# Binder mutations at the surface of a Lachnospiraceae helix-turn-helix protein

The site on this target, a helix-turn-helix protein from Lachnospiraceae, mixes aliphatic and aromatic side chains with hydroxyls, charges and loop backbone. A binder must cover the nonpolar surface while offsetting the cost of stripping water from the polar groups beside it.

Target sequence: MQIEKYIADKITFLCEKRDISKYRLSQLSGISQSSLGRIMAQENLPSLITLEKICAALGVTLSQLFSGR

The starting design, an 81-residue minibinder: MSEEELDDDERAIIRWLEARLREGGLEPSGVFEAMASLGDDELLAFVEFIEAPLVESRDDPDYEEIKARLRRLRERLRRRQ

Predicted structure:
Amino acid sequence: MQIEKYIADKITFLCEKRDISKYRLSQLSGISQSSLGRIMAQENLPSLITLEKICAALGVTLSQLFSGR
Amino acid sequence: MSEEELDDDERAIIRWLEARLREGGLEPSGVFEAMASLGDDELLAFVEFIEAPLVESRDDPDYEEIKARLRRLRERLRRRQ
Repeated sequence: MQIEKYIADKITFLCEKRDISKYRLSQLSGISQSSLGRIMAQENLPSLITLEKICAALGVTLSQLFSGR
Repeated sequence: MSEEELDDDERAIIRWLEARLREGGLEPSGVFEAMASLGDDELLAFVEFIEAPLVESRDDPDYEEIKARLRRLRERLRRRQ
């Protein structure tokens, strides 16, 4: 399994489910748009701290992100 | 039924991850729940996610211990498949 793809797909799914744009996610999480862009393009793996910030912005826990739906 | 039976490796990994989050100024959330409740496939993905950046954490005093515990956990999960 390619973990970069796994993470990017989960973030994309949650953004779609919650109707949150990459720009809005950047504002809510404090993560730059360029960094989010690389993460969602499967070019970078986020740190745990970065992933927690993304989860908080999306209103989910780590468990919810990894379990999906 | 034993739904959340965590072994020593899992508990040590949780403690390490929670410490990393607190150092970053975040309140730990979801790490214990993820380790305790995720299915084997999702937990394998979580383990891979944690293992991938460990080379960048080699200055961490627990680096070798956590690396070994993650490897053992991954091996146990693979045997269940």

Every structure and outcome described here is a model prediction rather than an experimental result. Each step mutates the parent, meaning the best design so far.

## 1. Leu26Phe and Phe49Ala

Against the parent, Leu26Phe with Phe49Ala gives far weaker predicted binding. In the parent, loop residue Leu26 rests on target Ile49 and Glu52, while Phe49 in helix 3 sits among target Ile3, Ile7, Leu45, Pro46, Leu48, Leu51 and Phe66. The variant cannot be placed reliably. Emptying that hydrophobic pocket is a plausible cause, though neither mutation is isolated.

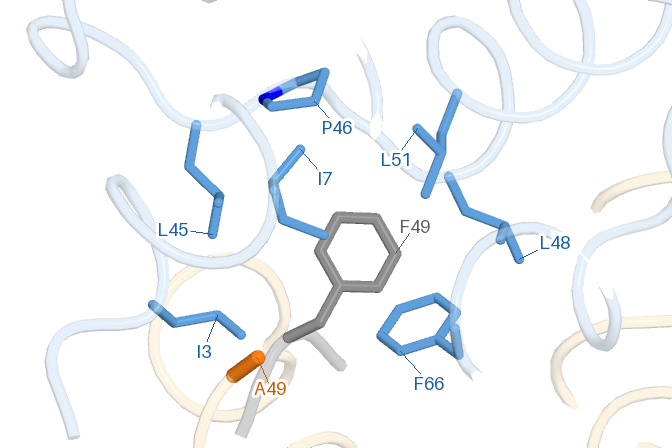
Phe49Ala overlaid on the parent's pose, with the old side chain gray, the new one orange and target residues, including Ile3, Leu48 and Phe66, blue. Dashes in these pictures mark polar contacts in a single prediction; only those that persist from model to model count as bonds in the text.

## 2. Leu38Asn and Phe49Trp

Predicted affinity for Leu38Asn with Phe49Trp shows a large decline from the parent. Both original residues touch target Phe66, and no dependable complex emerges without them. Asparagine removes nonpolar surface from the binder's loop, and tryptophan may overfill the pocket.

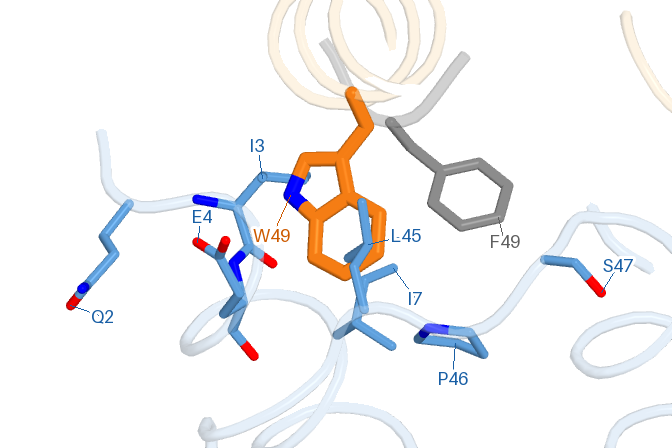
Phe49Trp overlaid on the parent's pose, near target Ile3, Ile7 and Leu45.

## 3. Ala45Ile and Arg78Glu

Carrying Ala45Ile and Arg78Glu, the binder is improved in predicted binding and becomes the parent. Position 45 in helix 3 still meets target Tyr6 and Phe66, whose rings isoleucine may cover more fully. Position 78 in helix 4 makes no lasting contact before or after, though a charge effect remains possible. Binder Glu33 switches from packing against target Ser63 to hydrogen bonding with it.

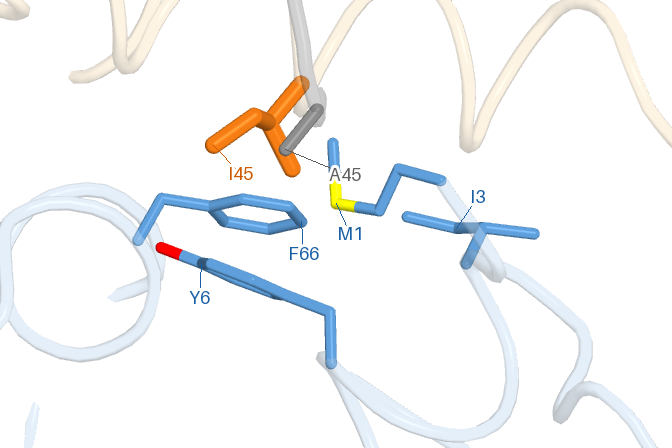
Ala45Ile with target Met1, Ile3, Tyr6 and Phe66.

## 4. Leu21Lys and Leu38Ile

With Leu21Lys and Leu38Ile, the binder is predicted to bind less tightly. Lys21 in helix 1 keeps leucine's contacts with target Leu48, Ile49 and Glu52 and adds a salt bridge to that glutamate. Ile38 retains target Ser63 but loses Phe66 and Ser67. The lost packing, or a charge beside nonpolar residues, may outweigh the bridge.

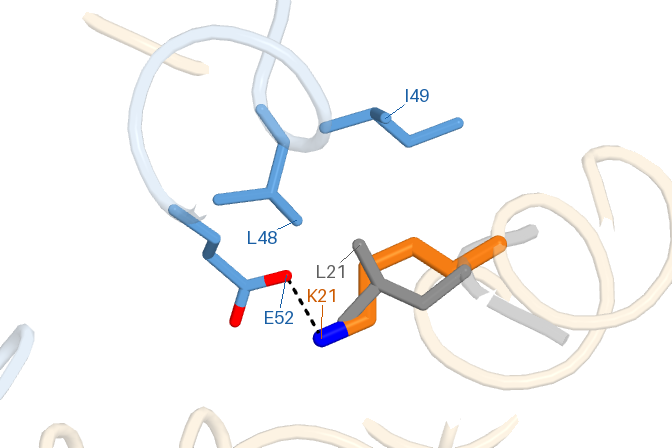
Leu21Lys with target Leu48, Ile49 and Glu52.

## 5. Glu48Trp and Phe49Leu

Compared with the parent, Glu48Trp with Phe49Leu is far weaker in modelled binding. The parent's Glu48 lies against target Ile3, but the variant's placement is too uncertain to assign contacts. Leucine may underfill the pocket, or the neighboring tryptophan may crowd its rim.

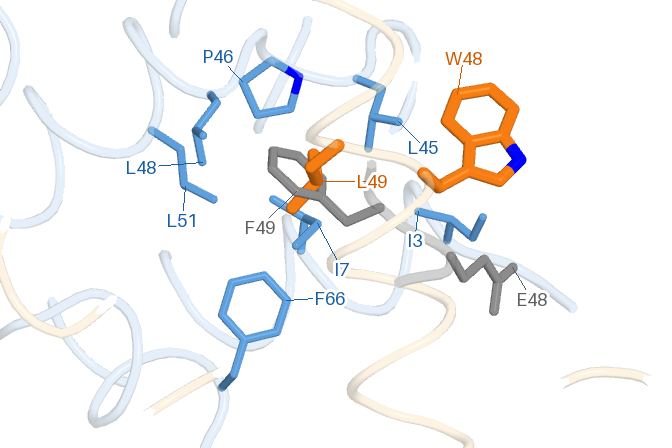
Phe49Leu and Glu48Trp with target Ile3, Leu48 and Phe66.

## 6. Leu17Phe and Ala34Lys

Computed affinity for Leu17Phe with Ala34Lys falls far below the parent's. Originally, Leu17 in helix 1 meets target Leu48, and Ala34 in helix 2 meets target Ser63. Both replacements are bulkier, but without a trustworthy bound structure, crowding is only a conjecture.

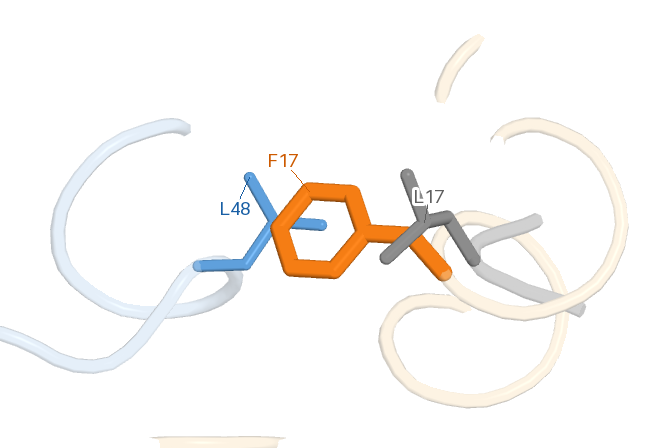
Leu17Phe overlaid on the parent's pose, beside target Leu48.

## 7. Leu17Lys, Leu21Arg and Leu38Trp

Carrying Leu17Lys, Leu21Arg and Leu38Trp, the binder is severely impaired in predicted binding. The parent's leucines cover a surface including target Leu48, Ile49 and Phe66, whereas the variant finds no convincing position. Charges on helix 1 and a large ring in the loop probably suit this surface poorly.

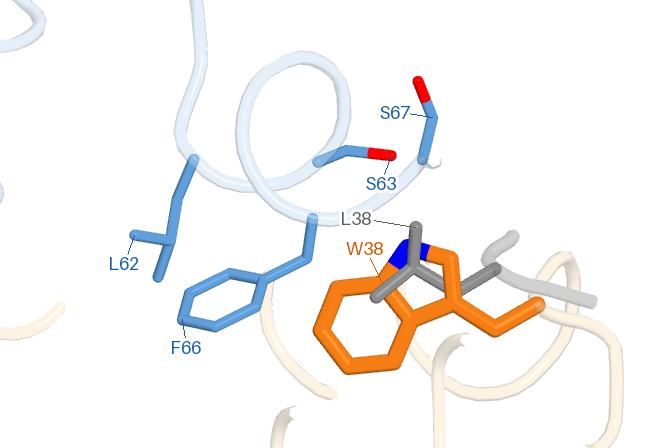
Leu38Trp with target Leu62, Ser63, Phe66 and Ser67.

## 8. Leu17Phe and Ser29Thr

With Leu17Phe and Ser29Thr, the binder is expected to bind less tightly. Thr29 in helix 2 packs against and hydrogen bonds to target Glu52, which serine only grazes. However, Phe17 nearly loses target Leu48, and binder Leu21 loses target Glu52. The new bond apparently fails to compensate for poorer helix 1 packing.

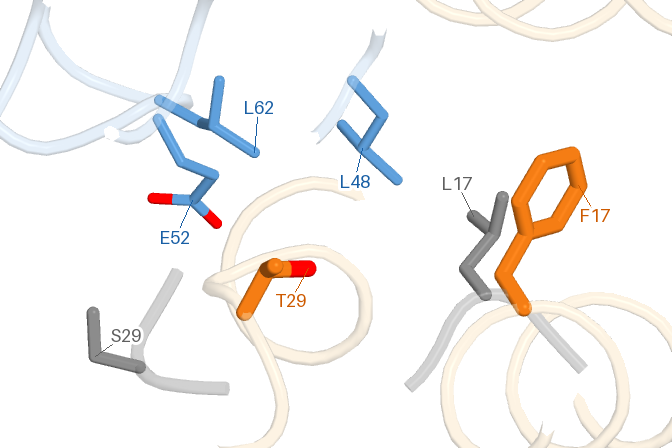
Ser29Thr and Leu17Phe with target Leu48, Glu52 and Leu62.

## 9. Glu48Arg, Phe49Tyr and Pro53Ala

Against the parent, Glu48Arg, Phe49Tyr and Pro53Ala give stronger predicted binding, and all three carry forward. Tyr49 retains most pocket contacts and adds hydrogen bonds to the backbone of target Pro46, Ser47 and Leu48. Arg48 loosens contact with target Ile3, and position 53 remains marginal. In helix 2, Glu33 moves its hydrogen bond to target Thr61, while binder Ser37 gains one to target Ser63. Tyrosine's hydroxyl, satisfying backbone at the pocket's edge, offers a plausible explanation, though this step does not isolate it.

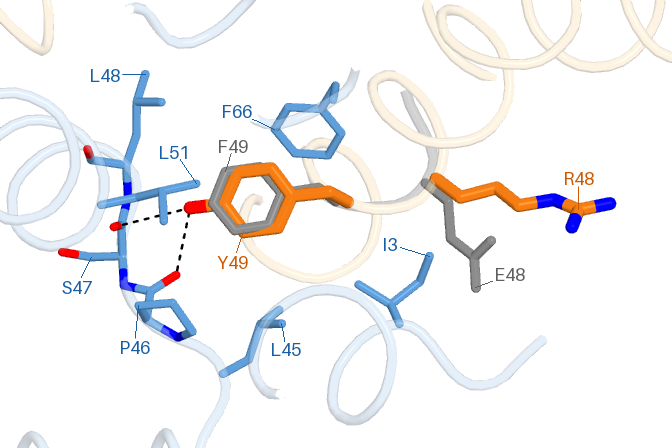
Phe49Tyr and Glu48Arg with target Ile3, Pro46, Ser47 and Leu48.

## 10. Ala34Gln and Ile45Glu

Predicted affinity declines from the parent with Ala34Gln and Ile45Glu. Both positions keep their partners, but binder Glu33 and Ser37 lose their hydrogen bonds to target Thr61 and Ser63. Glutamine may displace helix 2, and a carboxylate against target Tyr6 and Phe66 is probably costly to desolvate.

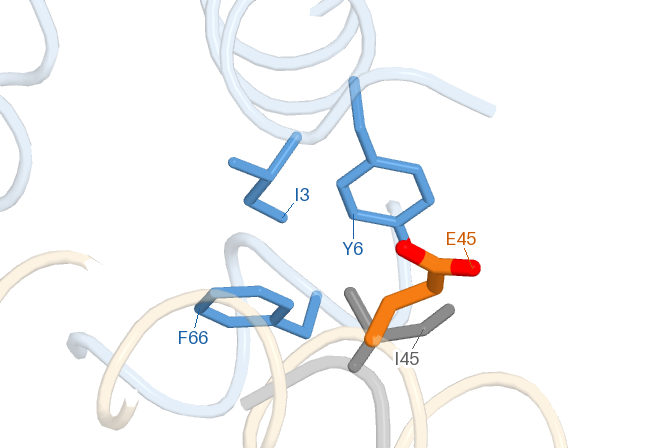
Ile45Glu with target Ile3, Tyr6 and Phe66.

## 11. Ala34His and Glu42Leu

Carrying Ala34His and Glu42Leu, the binder is greatly impaired in modelled binding. His34 bonds to the backbone of target Ser63 and reaches Phe66 and Ser67. Leu42 in helix 3 only brushes those last two residues, against which glutamate packs. Binder Glu33 loses target Thr61 and Ser63, suggesting that the new contacts come at the expense of the existing fit.

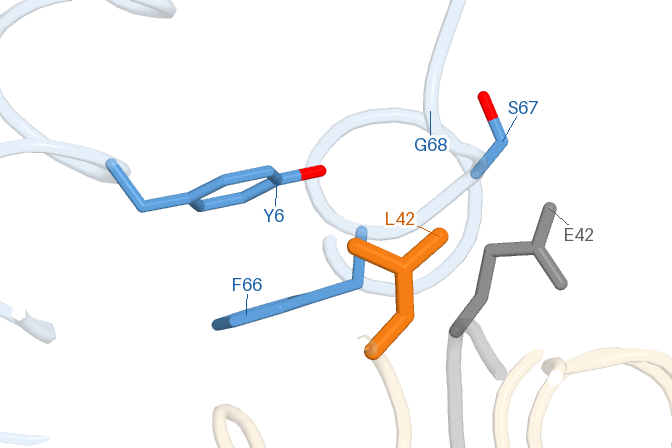
Glu42Leu with target Tyr6, Phe66, Ser67 and Gly68.

## 12. Ile45Tyr and Tyr49Ala

With Ile45Tyr and Tyr49Ala, the binder is predicted to bind far less tightly. Tyr45 adds contacts with target Met1 and Ile3, but Ala49 keeps only target Ile3 and Phe66 and forfeits the backbone hydrogen bonds. A ring at the rim seems unable to replace one inside the pocket.

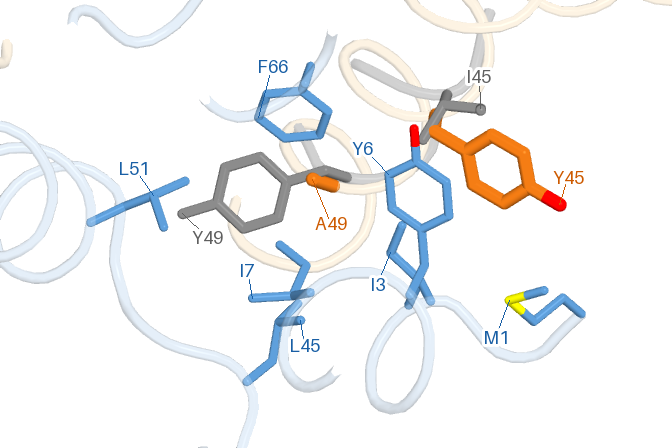
Tyr49Ala and Ile45Tyr with target Ile3, Tyr6 and Phe66.

## 13. Gly24Glu and Asp41Glu

Relative to the parent, Gly24Glu with Asp41Glu is stronger in predicted binding, and both carry forward. Glu24 in helix 1 packs against target Ile49, which glycine scarcely reaches, while binder Leu21 gives up that contact. Position 41 in helix 3 has no persistent partner either way. Added packing and glutamate's greater helix propensity at both sites may contribute.

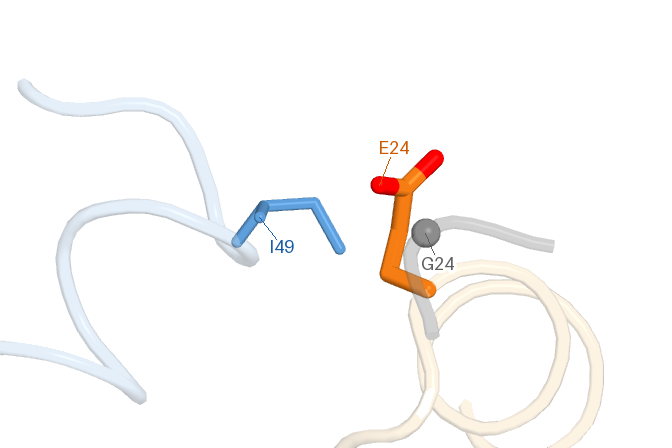
Gly24Glu with target Ile49.

## 14. Glu24Asp, Leu26Phe and Glu42His

Computed affinity for Glu24Asp, Leu26Phe and Glu42His drops below the parent's. The shorter Asp24 hardly reaches target Ile49, and Phe26 loses target Lys53. His42 keeps its packing and adds a bond to the backbone of target Ser67. Reduced coverage around target Ile49 may outweigh that gain.

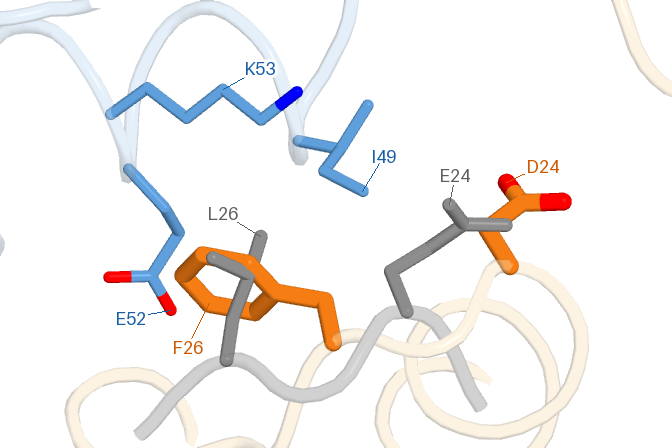
Leu26Phe and Glu24Asp with target Ile49, Glu52 and Lys53.

## 15. Glu4Asp and Arg20Lys

Carrying Glu4Asp and Arg20Lys, the binder is essentially unchanged in predicted binding, and the parent stays. Loop position 4 has no stable target contact, and position 20 in helix 1 only skims target Ile49 before and after. Both mutations preserve charge at peripheral sites.

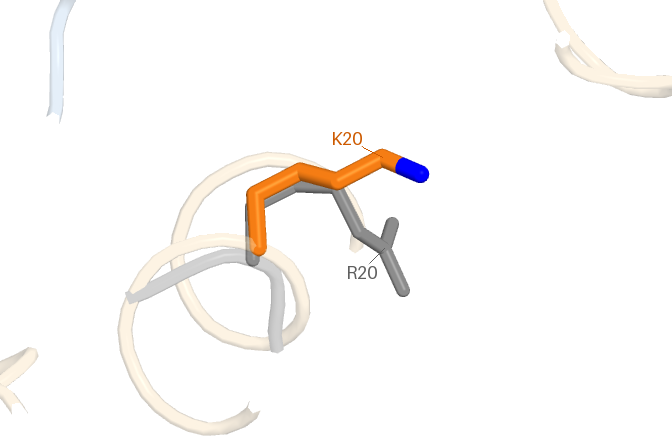
Arg20Lys, with no target residue close enough to be drawn.

## 16. Glu27Pro and Glu56Asp

With Glu27Pro and Glu56Asp, the binder is expected to bind less tightly. Loop position 27 loses a faint contact with target Glu52, and binder Leu26 stops packing against that residue. Position 56 in helix 3 still grazes target Ser47. Proline may constrain the loop unfavorably.

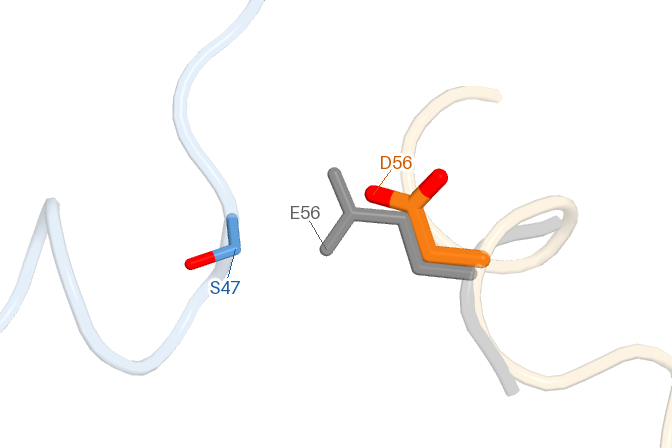
Glu56Asp with target Ser47.

## 17. Arg20Lys and Glu56Asp

Against the parent, Arg20Lys with Glu56Asp is about equivalent in predicted binding and is not kept. The glancing contacts with target Ile49 and Ser47 persist. Since Glu56Asp is tolerated here, Glu27Pro is the likelier cause of the decline in step 16.

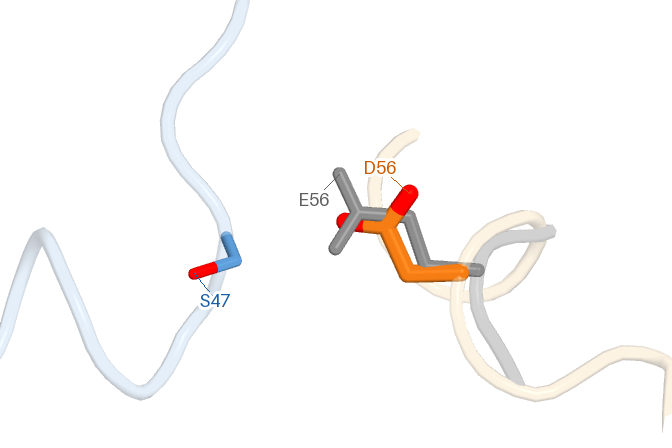
Glu56Asp beside target Ser47.

## 18. Glu42Leu and Tyr49Phe

Modelled affinity for Glu42Leu with Tyr49Phe declines from the parent. Leu42 keeps target Ser67 but loses Phe66. Phe49 occupies the pocket, yet loses target Ile7 and, lacking a hydroxyl, the backbone hydrogen bonds. Either mutation could account for the result.

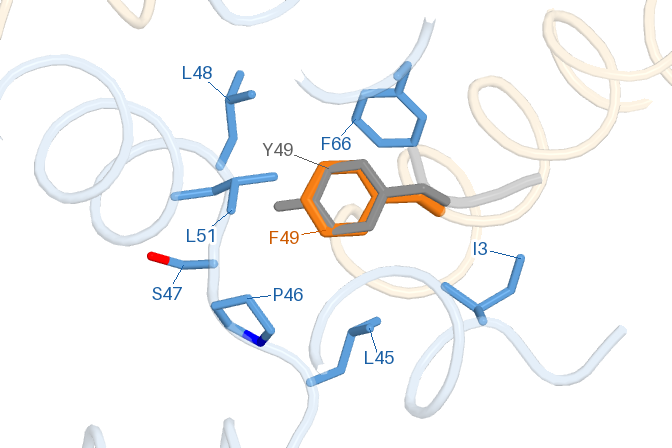
Tyr49Phe with target Pro46, Ser47, Leu48 and Phe66.

## 19. Phe46Tyr, Arg48Met and Tyr49Phe

Carrying Phe46Tyr, Arg48Met and Tyr49Phe, the binder is strongly impaired in predicted binding. Phe49 again packs without the backbone bonds, Met48 shifts from target Ile3 to Met1, and binder Ser37 loses its bond to target Ser63. Tyr46 in helix 3 still meets target Phe66 and may bury an unpaired hydroxyl. The contacts alone do not explain the size of the loss.

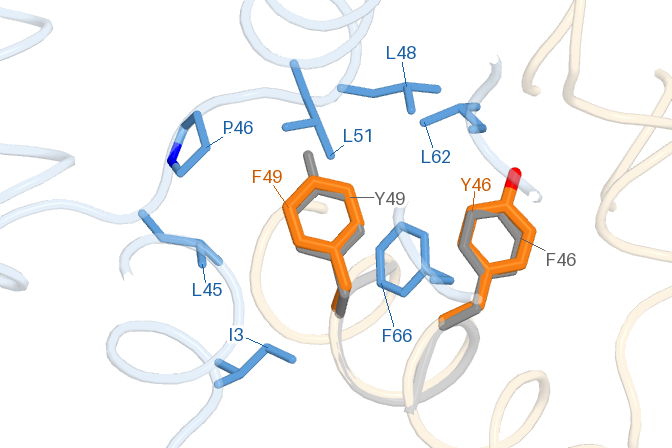
Tyr49Phe and Phe46Tyr with target Leu48, Leu62 and Phe66.

## The final design and what the target favors

The best design comes from step 13 and is predicted to bind far better than the start. It carries Gly24Glu, Asp41Glu, Ala45Ile, Glu48Arg, Phe49Tyr, Pro53Ala and Arg78Glu.

Final sequence: MSEEELDDDERAIIRWLEARLREEGLEPSGVFEAMASLGDEELLIFVRYIEAALVESRDDPDYEEIKARLRRLRERLERRQ

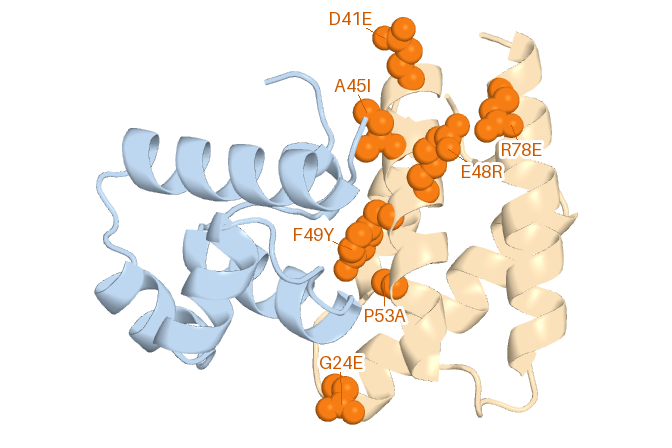
The final complex, with the target pale blue, the binder pale orange and side chains that differ from the start as orange spheres.

Because mutations come in groups, preferences at single positions are inferences. The predictions favor tyrosine at binder position 49, where its ring fills the hydrophobic pocket and its hydroxyl can reach the backbone of target Pro46 to Leu48. Around target Phe66, they favor nonpolar binder residues Leu38, Ile45 and Phe46, flanked by Glu42. Binder Leu17, Leu21, Glu24 and Leu26 supply aliphatic packing along the target helix bearing Leu48 and Ile49. On binder helix 2, a small Ala34 appears to leave room for Glu33 and Ser37 to hydrogen bond with target Thr61 and Ser63.

The predictions disfavor designs with alanine, leucine or tryptophan at binder position 49, charges at 17, 21 or 45, bulk at 34, phenylalanine at 17 or 26, or proline at 27. They favor new polar contacts chiefly when the surrounding hydrophobic packing is preserved.